Stepwise substitutions in an antibody Fv modelled against a bacterial DUF4160 domain-containing protein

The target is a DUF4160 domain-containing protein from Bacteria.
Target sequence: MPTVLRKNGFRFHFYFADEFEPPHIHVEKGGNGCKFWLQPIGLSRNEGFKQHELNKIYHIIEENHGQLLAAWRTRFGHL
Starting design, an antibody Fv with each chain numbered sequentially from its first residue: VH: QVQLQQSGPELVRPGASVKMSCKASGYTFTGYAMHWVKQRPGQALEWIGMIVPDSGGTTLNQKFRGKATLNVDKSSNTAYMQLSSLTSEDSAVYYCARSDDALDYWGQGTTLTVSS VL: DIQMTQSPASLSASVGETVTITCRASENILDALTWYQQKQGKSPQLLVYNTDKLHEGVPSRFSGSGSGTQFSLKINSLQPEDFGGYFCQHDYVKPFTFGGGTKLEVK

Backbone model:
């Protein structure tokens, strides 16, 4: 699956199994992972990130929201 | 230990249908998409399509629409592919493969021979 | 559909040599390029995903590189078990097409 965005060591990406879900993004760094919904932006699941890291991820998602939604639409064809 | 165990070889006549299976073990079946891939000697592998077992949702390579049908049985952790209206061009090895970020585990393959 | 052009189609090399296999996409696929190994009579095995990420248990002598439309798999210091088939695949947009493959043979 393509990397949609790299920022501050975070990798923003999709999985194949995301095909039929509402728009979201997976984020990984250093063995930790999380999932954020994109409409609206909100944490769905966290595996190992600390709160200050989740706050950074949230702000990156806000700043790049249009790019992330466009990437979703390109890959899966819906919003 | 992740395993994908495919059904045995098939010898069928032109115009028939065949249904092959892929039984998964060693992981949460509903957490990963299942793909099907065709391999004929001397040719590139072809992506047939995938199914997301949790929703039952499928997406196919347009080349295989009307040829292949994908299903799952979540209670038995088994994926199925049916091929219809068989011709000699359908003679191949067919693989199932699961995915998260890539196709990380593959079944052993099912050989289909379409012969008159 | 995005076409994947893989080269060379066949390659002869000796144990201990370093080889490079290339894959070209007909369109920009970002980093959505995966490499598989397939030995004769066996199913494919994942080597490298997302261009340069090694799958668990893959020896560090394998490395992937590239971006956009041009990608390479490099095998440093070939071992006897490295001879066989190699395929690329993209997973950017459907359908997820494969390259034609490279057969790596012992010289």
């Amino acid at each position: 699956m393509p990397t949609v965005l790299r920022k501050n060591g975070f990798r923003f990406h999709f999985y194949f199994a995301d095909e039929f879900e509402p728009p979201h993004i997976h984020v990984e760094k250093g063995g930790n992972g999380c999932k954020f919904w994109l409409q609206p932006i909100g944490l769905s699941r966290n595996e190992g990130f600390k709160q200050h890291e989740l706050n950074k991820i949230y702000h990156i998602i806000e700043e790049n929201h249009g790019q992330l939604l466009a990437a979703w639409r390109t890959r899966f064809g819906h919003l | 230990q992740v395993q994908l165990q495919q059904s045995g070889p098939e010898l069928v006549r032109p115009g028939a249908s065949v249904k092959m299976s892929c039984k998964a073990s060693g992981y949460t079946f509903t957490g990963y998409a299942m793909h099907w891939v065709k391999q004929r000697p001397g040719q590139a592998l072809e992506w047939i399509g995938m199914i997301v077992p949790d929703s039952g949702g499928t997406t196919l390579n347009q080349k295989f629409r009307g040829k292949a049908t994908l299903n799952v049985d979540k209670s038995s952790n088994t994926a199925y592919m049916q091929l219809s209206s068989l011709t000699s061009e359908d003679s191949a090895v067919y693989y199932c493969a699961r995915s998260d970020d890539a196709l990380d585990y593959w079944g052993q393959g099912t050989t289909l021979t379409v012969s008159s | 559909d995005i076409q994947m052009t893989q080269s060379p189609a066949s390659l002869s090399a000796s144990v201990g040599e370093t080889v490079t296999i290339t894959c070209r996409a007909s369109e920009n696929i970002l980093d959505a390029l995966t490499w598989y190994q397939q030995k004769q009579g066996k199913s494919p095995q994942l080597l490298v995903y997302n261009t340069d990420k090694l799958h668990e248990g893959v020896p560090s002598r394998f490395s992937g590189s590239g971006s956009g439309t041009q990608f390479s798999l490099k095998i440093n210091s070939l071992q006897p078990e490295d001879f066989g088939g190699y395929f690329c695949q993209h997973d950017y947009v459907k359908p997820f097409t494969f390259g034609g493959g490279t057969k790596l043979e012992v010289k």
All structures here are computed models, and every verdict on binding is likewise computed from the modelled interface, not measured.

The first mutant is built on the starting design, which serves as the reference. It carries V to I at heavy-chain position 52 (CDR-H2), A to V at heavy-chain position 102 (CDR-H3) and D to Y at light-chain position 31 (CDR-L1). In the reference, V52 packs against target A17 and F20, A102 only grazes F16, and D31 hydrogen-bonds to the side chain and backbone of T3. Interface strength for the triple substitution is predicted to be far worse than that of the reference, which is retained. The model no longer places the binder reliably, so no new contacts can be read. Replacing the small, charged D31 with a bulky aromatic may contribute, but the three changes are not separated.

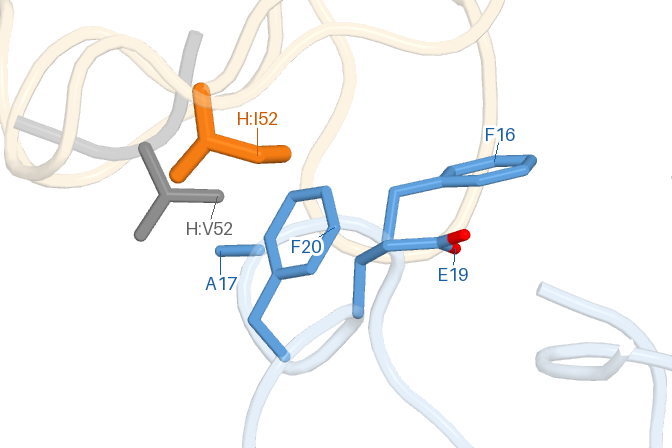
Heavy-chain V to I at position 52, with the old side chain in gray, the new one in orange and target residues F16, A17, E19 and F20 in blue. Throughout, dashed lines are the polar contacts of just the one model drawn; some don't hold up in repeat predictions, and the text doesn't count them.

The second mutant has a single substitution, A to Y at heavy-chain position 102 in CDR-H3, where A102 just grazes F16. The change is predicted to be neutral for binding, and the reference stays. Y102 also does no more than graze F16, so the larger ring probably lies mostly outside the contact area.

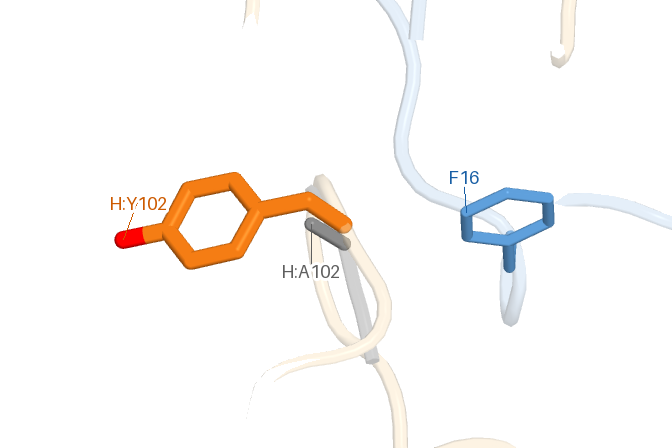
Heavy-chain A to Y at position 102, shown with target residue F16.

The next mutant combines G to D at heavy-chain position 57 (CDR-H2), L to W at heavy-chain position 103 (CDR-H3) and D to E at light-chain position 31. G57 lies at the edge of F20, L103 packs on F16, and D31 holds T3 through hydrogen bonds. With these substitutions adopted, the binder is predicted to bind the target much more loosely, and the reference is kept. No dependable placement emerges. E keeps the charge of D but is longer, and W is larger than L, so a poor fit at either site is plausible; the combination hides which matters.

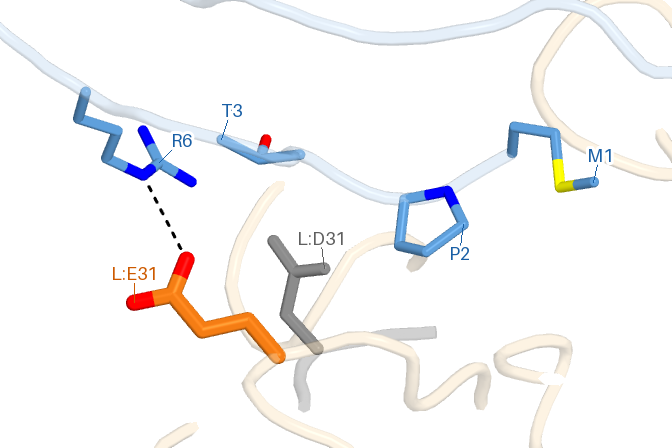
Light-chain D to E at position 31, shown with target residues M1, P2, T3 and R6.

Another triple mutant has G to L at heavy-chain position 57, D to N at heavy-chain position 100 (CDR-H3) and F to W at light-chain position 96 (CDR-L3). D100 packs on Y15 and shares a backbone-to-backbone hydrogen bond with F16; F96 packs on F16 and R75. Carrying these changes, the binder is expected to attach far less firmly, and the reference is unchanged. The binding pose is again unreliable. The added bulk of L57 and W96 may crowd the interface, though neither is tested alone here.

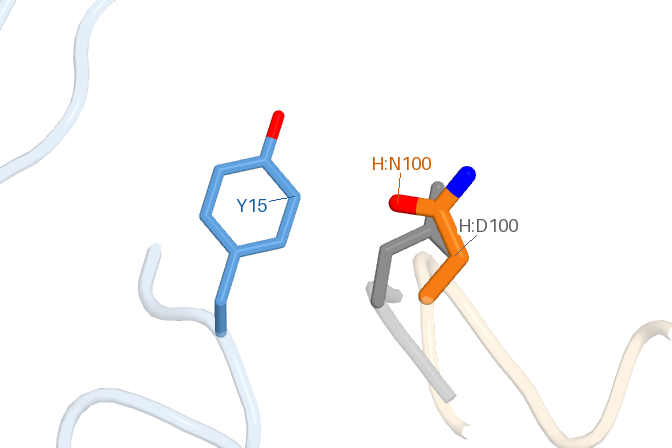
Heavy-chain D to N at position 100, laid onto the earlier design's pose, with target residue Y15.

The following mutant joins G to W at heavy-chain position 57, S to Y at heavy-chain position 99 (CDR-H3) and K to Q at light-chain position 53 (CDR-L2). S99 packs on F16, while K53 packs on R11 and sits near R6, a residue of like charge. The binder bearing all three is predicted to stick to the target far worse than the reference, which remains in place. The modelled pose cannot be trusted for contacts. Two large aromatics replace very small residues, so crowding is a reasonable suspicion; the effect of K53Q cannot be judged.

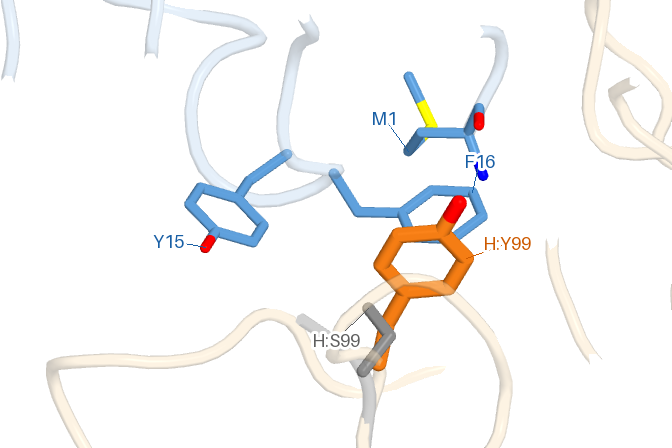
Heavy-chain S to Y at position 99, laid onto the earlier design's pose, with target residues M1, Y15 and F16.

In the next mutant, S to T at heavy-chain position 99 and L to K at heavy-chain position 103 accompany N to Y at light-chain position 50 (CDR-L2). S99 and L103 both pack on F16; the N50 side chain hydrogen-bonds to the M1 backbone and to R11. Recognition of the target is predicted to be much poorer, and the reference holds. No contacts can be assigned with confidence. Exchanging greasy L103 for a charged K beside aromatic F16 is one likely cost, but the contributions stay mixed.

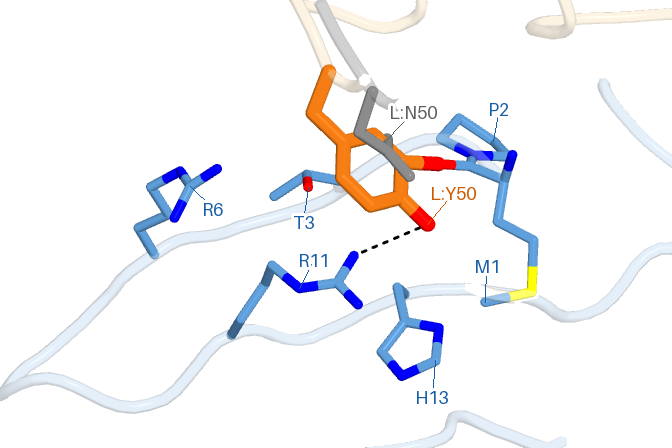
Light-chain N to Y at position 50, shown with target residues M1, P2, T3, R6, R11 and H13.

The next mutant has one substitution, A to V at heavy-chain position 33 in CDR-H1, where A33 packs on F16. Interface strength for A33V is predicted to be better than that of the reference, so this variant becomes the new reference. V33 packs on both F16 and A17, while M50 gives up its contact with F16 and V52 its contact with A17. The larger hydrophobic side chain probably fills the space beside F16 better.

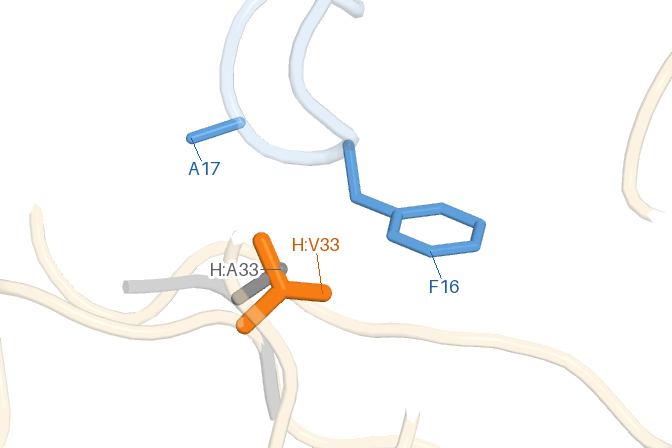
Heavy-chain A to V at position 33, shown with target residues F16 and A17.

Upon this reference, a mutant combines D to S at heavy-chain position 101 (CDR-H3), A to Y at heavy-chain position 102 and F to L at light-chain position 96. D101 forms a salt bridge with R11, a side-chain hydrogen bond to the M1 backbone and a backbone-to-backbone bond with M1, and packs on M1 and Y15. A102 grazes F16; F96 packs on F16 and R75. Together the changes are predicted to hurt binding, and the reference stays. S101 keeps the backbone bond and the packing but loses the salt bridge and side-chain bond; Y102 still only grazes F16; L96 keeps F16 but not R75; M50 regains F16. These contacts do not show which change is responsible.

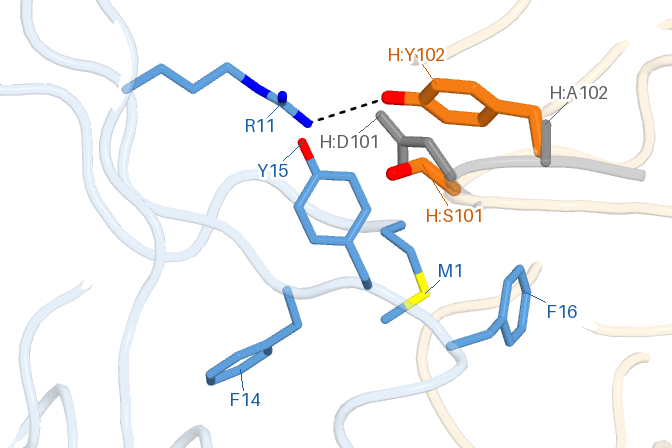
Heavy-chain D to S at position 101 and A to Y at position 102, shown with target residues M1, R11, F14, Y15 and F16.

The next mutant pairs D to S at heavy-chain position 101 with G to D at heavy-chain position 31 (CDR-H1) and T to N at light-chain position 51 (CDR-L2). G31 and T51 have no steady contact with the target, whereas D101 makes the M1, Y15 and R11 interactions just described. Once the changes are adopted, the binder is predicted to bind about as before, and the reference is kept. S101 retains the backbone bond to M1 and packing on Y15, D31 and N51 remain without steady contact, and light-chain L30 now packs on P2. The surviving backbone bond may help offset the lost charge pair.

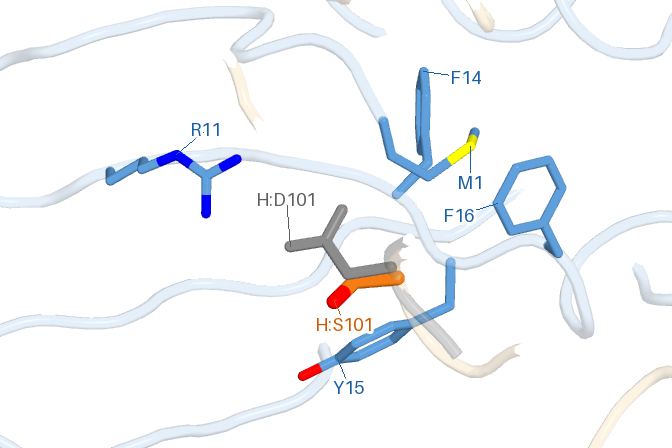
Heavy-chain D to S at position 101, shown with target residues M1, R11, F14, Y15 and F16.

A single substitution follows, D to V at heavy-chain position 101, replacing the same salt-bridging residue. Carrying V101, the binder is expected to attach with about equal firmness, and the reference does not change. V101 keeps the backbone bond to M1 and packs on Y15, but cannot pair with R11. The charge at this position therefore seems dispensable in the model.

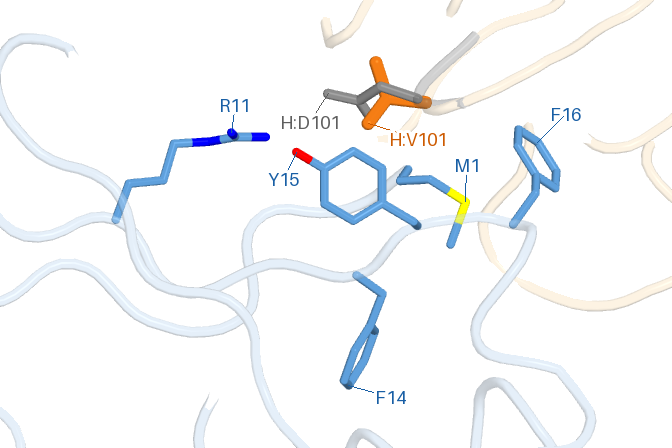
Heavy-chain D to V at position 101, shown with target residues M1, R11, F14, Y15 and F16.

The next mutant makes D to S at heavy-chain position 101 the only change, again removing the acid that faces R11 and M1. The binder bearing S101 is predicted to stick to the target about as well as the reference, which stays. The backbone bond to M1 and packing on Y15 persist without the salt bridge. As with V101, what the backbone and a small side chain supply appears sufficient.

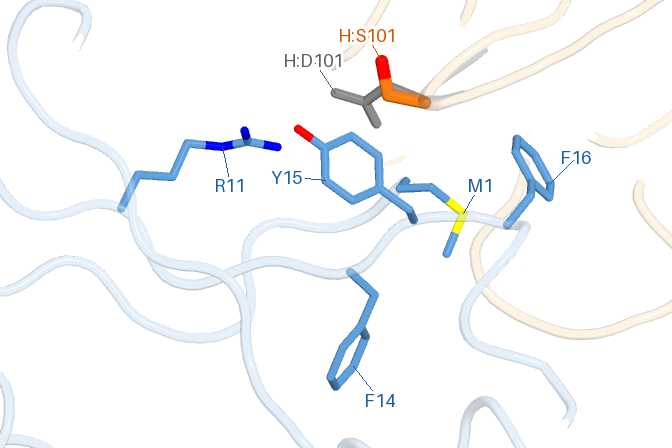
Heavy-chain D to S at position 101 as a single substitution, shown with target residues M1, R11, F14, Y15 and F16.

Next, D to S at heavy-chain position 101 is combined with H to F at light-chain position 55 (CDR-L2) and F to L at light-chain position 96. H55 has no steady target contact; F96 packs on F16 and R75. Recognition of the target is predicted to be better, and all three substitutions are carried into the new reference. S101 keeps its backbone bond and Y15, F55 still lacks steady contact, L96 keeps F16, and the backbone of light-chain D91 gains a hydrogen bond to R75. Since S101 alone is neutral, the gain probably involves F55, L96 or the combination.

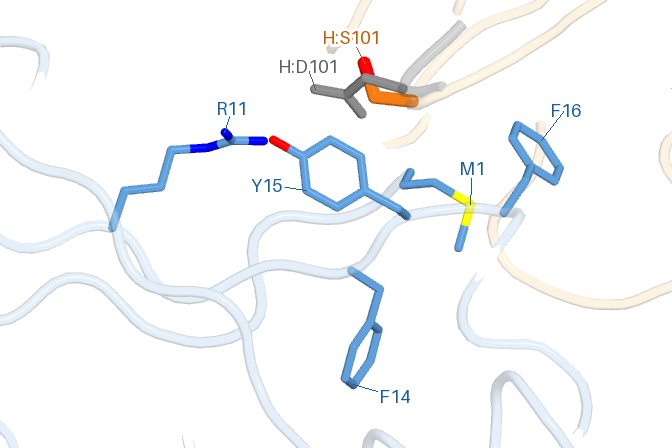
Heavy-chain D to S at position 101 in the combined mutant, shown with target residues M1, R11, F14, Y15 and F16.

On this reference, a mutant carries T to F at heavy-chain position 58 (CDR-H2), D to Y at light-chain position 31 and A to P at light-chain position 32 (CDR-L1). T58 grazes F20, D31 hydrogen-bonds to T3, and A32 packs on P2. Interface strength is predicted to be far worse than that of the reference, which is retained. The new arrangement is too uncertain to read. Bulk at 58 and 31 and the rigidity of P32 are all possible causes.

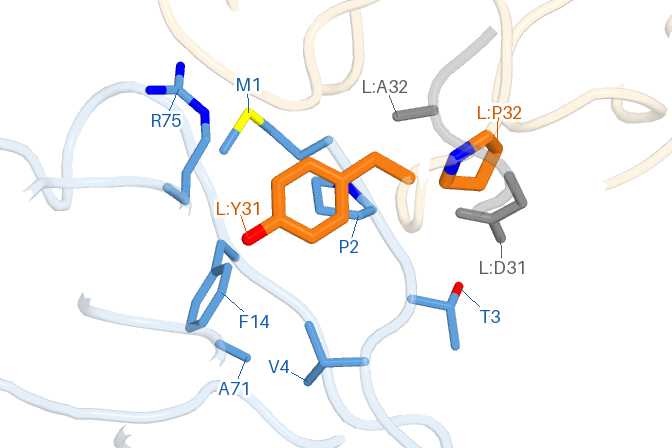
Light-chain D to Y at position 31 and A to P at position 32, laid onto the earlier design's pose, with target residues M1, P2, T3, V4, F14, A71 and R75.

Another mutant combines T to S at heavy-chain position 58, D to S at heavy-chain position 100 and A to Y at heavy-chain position 102. T58 grazes F20, D100 packs on Y15 and shares a backbone bond with F16, and A102 grazes F16. The set is predicted to help binding and becomes the new reference. All three new residues keep those contacts, while T59 gains E19, S101 gains M1 and light-chain L30 gains P2. Small polar S100 evidently preserves the backbone bond in the model, but the benefit belongs to the set.

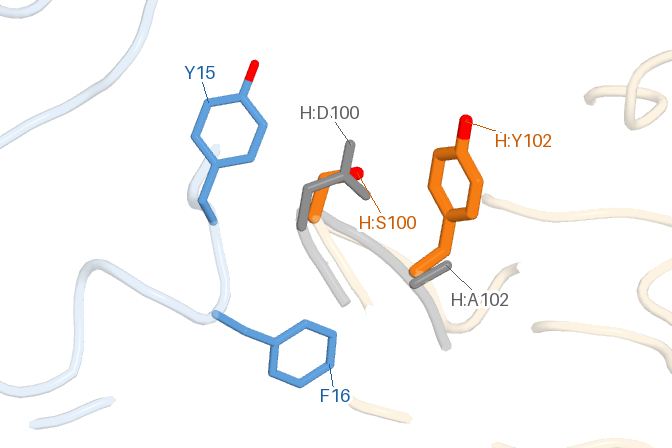
Heavy-chain D to S at position 100 and A to Y at position 102, shown with target residues Y15 and F16.

The next mutant has only L to Y at light-chain position 96, where L96 packs on F16. Once it is adopted, the binder is predicted to bind much more loosely, and the reference stays. Y96 still packs on F16 and adds a hydrogen bond to R75; T59 gains F20, and light-chain K94 moves away from like-charged R75. These contacts look favorable, so they do not explain the loss.

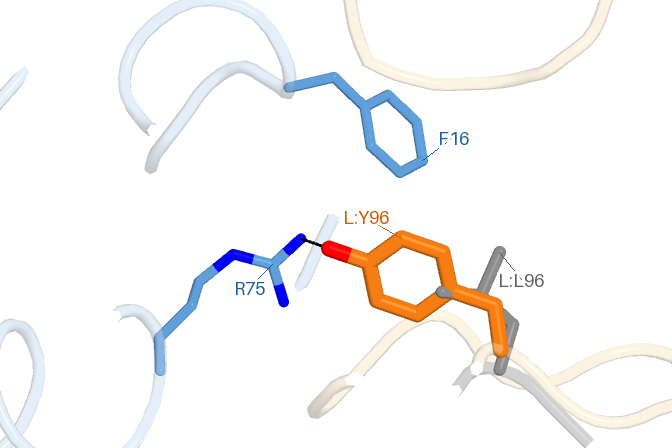
Light-chain L to Y at position 96, shown with target residues F16 and R75.

The same L to Y at light-chain position 96 is then joined by V to T at heavy-chain position 33 and S to A at heavy-chain position 55 (CDR-H2). V33 packs on F16 and A17, and S55 grazes F20. Carrying the three, the binder is expected to attach far less firmly, and the reference is kept. T33 and A55 preserve those contacts and Y96 again bonds to R75, but K94 loses its packing on E19. Y96 alone is already predicted to be damaging, so the other two cannot be assessed.

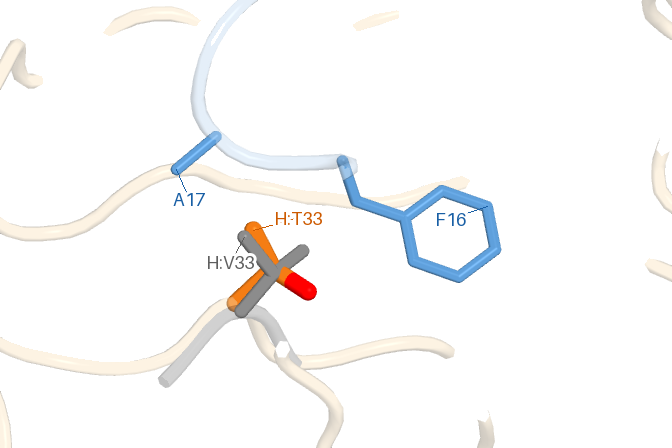
Heavy-chain V to T at position 33, shown with target residues F16 and A17.

A single substitution comes next, D to L at light-chain position 31, whose D31 packs on T3 and hydrogen-bonds to its side chain and backbone. The binder bearing L31 is predicted to stick to the target far worse than the reference, which remains. The model offers no reliable pose. L cannot replace the hydrogen bonds of D through its side chain, which probably accounts for much of the loss.

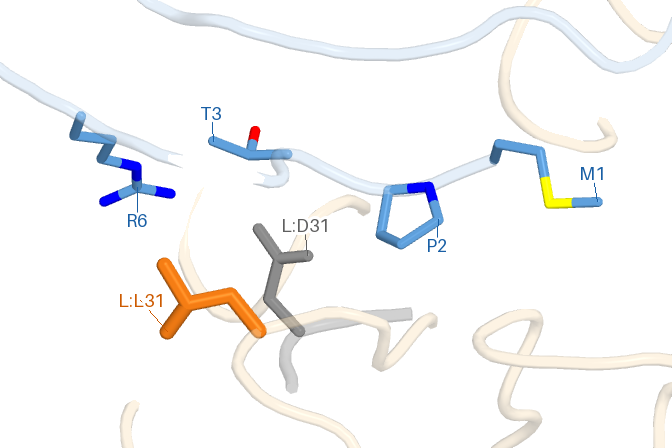
Light-chain D to L at position 31, shown with target residues M1, P2, T3 and R6.

The next mutant combines S to T at heavy-chain position 58, S to R at heavy-chain position 99 and Y to L at light-chain position 92 (CDR-L3). S58 grazes F20, S99 packs on F16, and Y92 packs on P2 and T74. Recognition of the target is predicted to be much poorer, and the reference is unchanged. Contacts cannot be read reliably. The long, charged R99 in place of small S99 is a plausible burden, but Y92L may matter too.

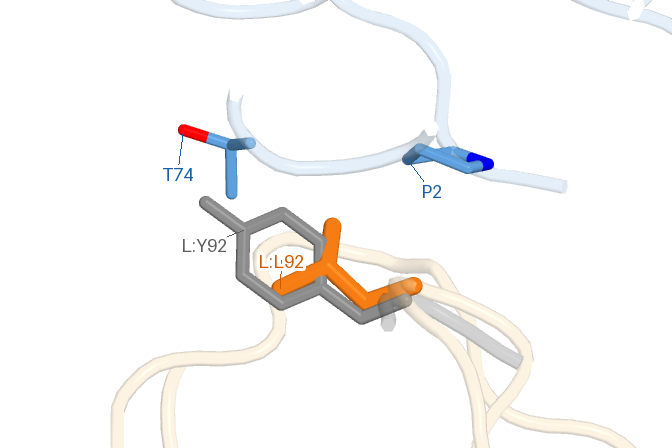
Light-chain Y to L at position 92, laid onto the earlier design's pose, with target residues P2 and T74.

The overall best is therefore the reference carrying heavy-chain A33V, T58S, D100S, D101S and A102Y with light-chain H55F and F96L. It is predicted to bind far better than the starting design.
Best design: VH: QVQLQQSGPELVRPGASVKMSCKASGYTFTGYVMHWVKQRPGQALEWIGMIVPDSGGSTLNQKFRGKATLNVDKSSNTAYMQLSSLTSEDSAVYYCARSSSYLDYWGQGTTLTVSS VL: DIQMTQSPASLSASVGETVTITCRASENILDALTWYQQKQGKSPQLLVYNTDKLFEGVPSRFSGSGSGTQFSLKINSLQPEDFGGYFCQHDYVKPLTFGGGTKLEVK

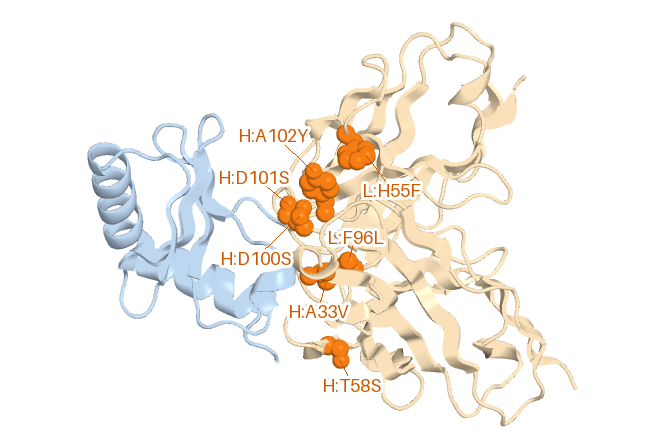
The whole final complex, with the target in pale blue, the binder in pale orange and the side chains that differ from the start as orange spheres.

The predictions favor a binder that surrounds target F16. Heavy-chain V33, H35, M50, S99 and L103 and light-chain D91 and L96 all touch it. At heavy-chain 33, a compact hydrophobic V is favored over A. At light-chain 96, F and L both appear in well-ranked designs, whereas Y alone is strongly disfavored and W fails only in a group. Small S99 and hydrophobic L103 are the safer choices, since every replacement tried there falls in a failing combination, though none is isolated.

At the target's M1 to T3 end, light-chain D31 is the clearest requirement: L alone is predicted to be very damaging, and Y and E fail in groups. N50 hydrogen-bonds to M1 and R11, and its only replacement, Y, also fails in a group. Heavy-chain 101 is more forgiving, because S and V each match D despite losing the salt bridge to R11. Heavy-chain S100 preserves the backbone bond to F16. Light-chain K94 pairs with E19, but it is never varied, so its importance is untested.

The predictions advise against large or charged side chains at heavy-chain 57 and 99, with the caution that these substitutions are always combined with others. Nor do they favor adding a hydrogen bond for its own sake: Y96 gains one to R75 and still ranks far worse.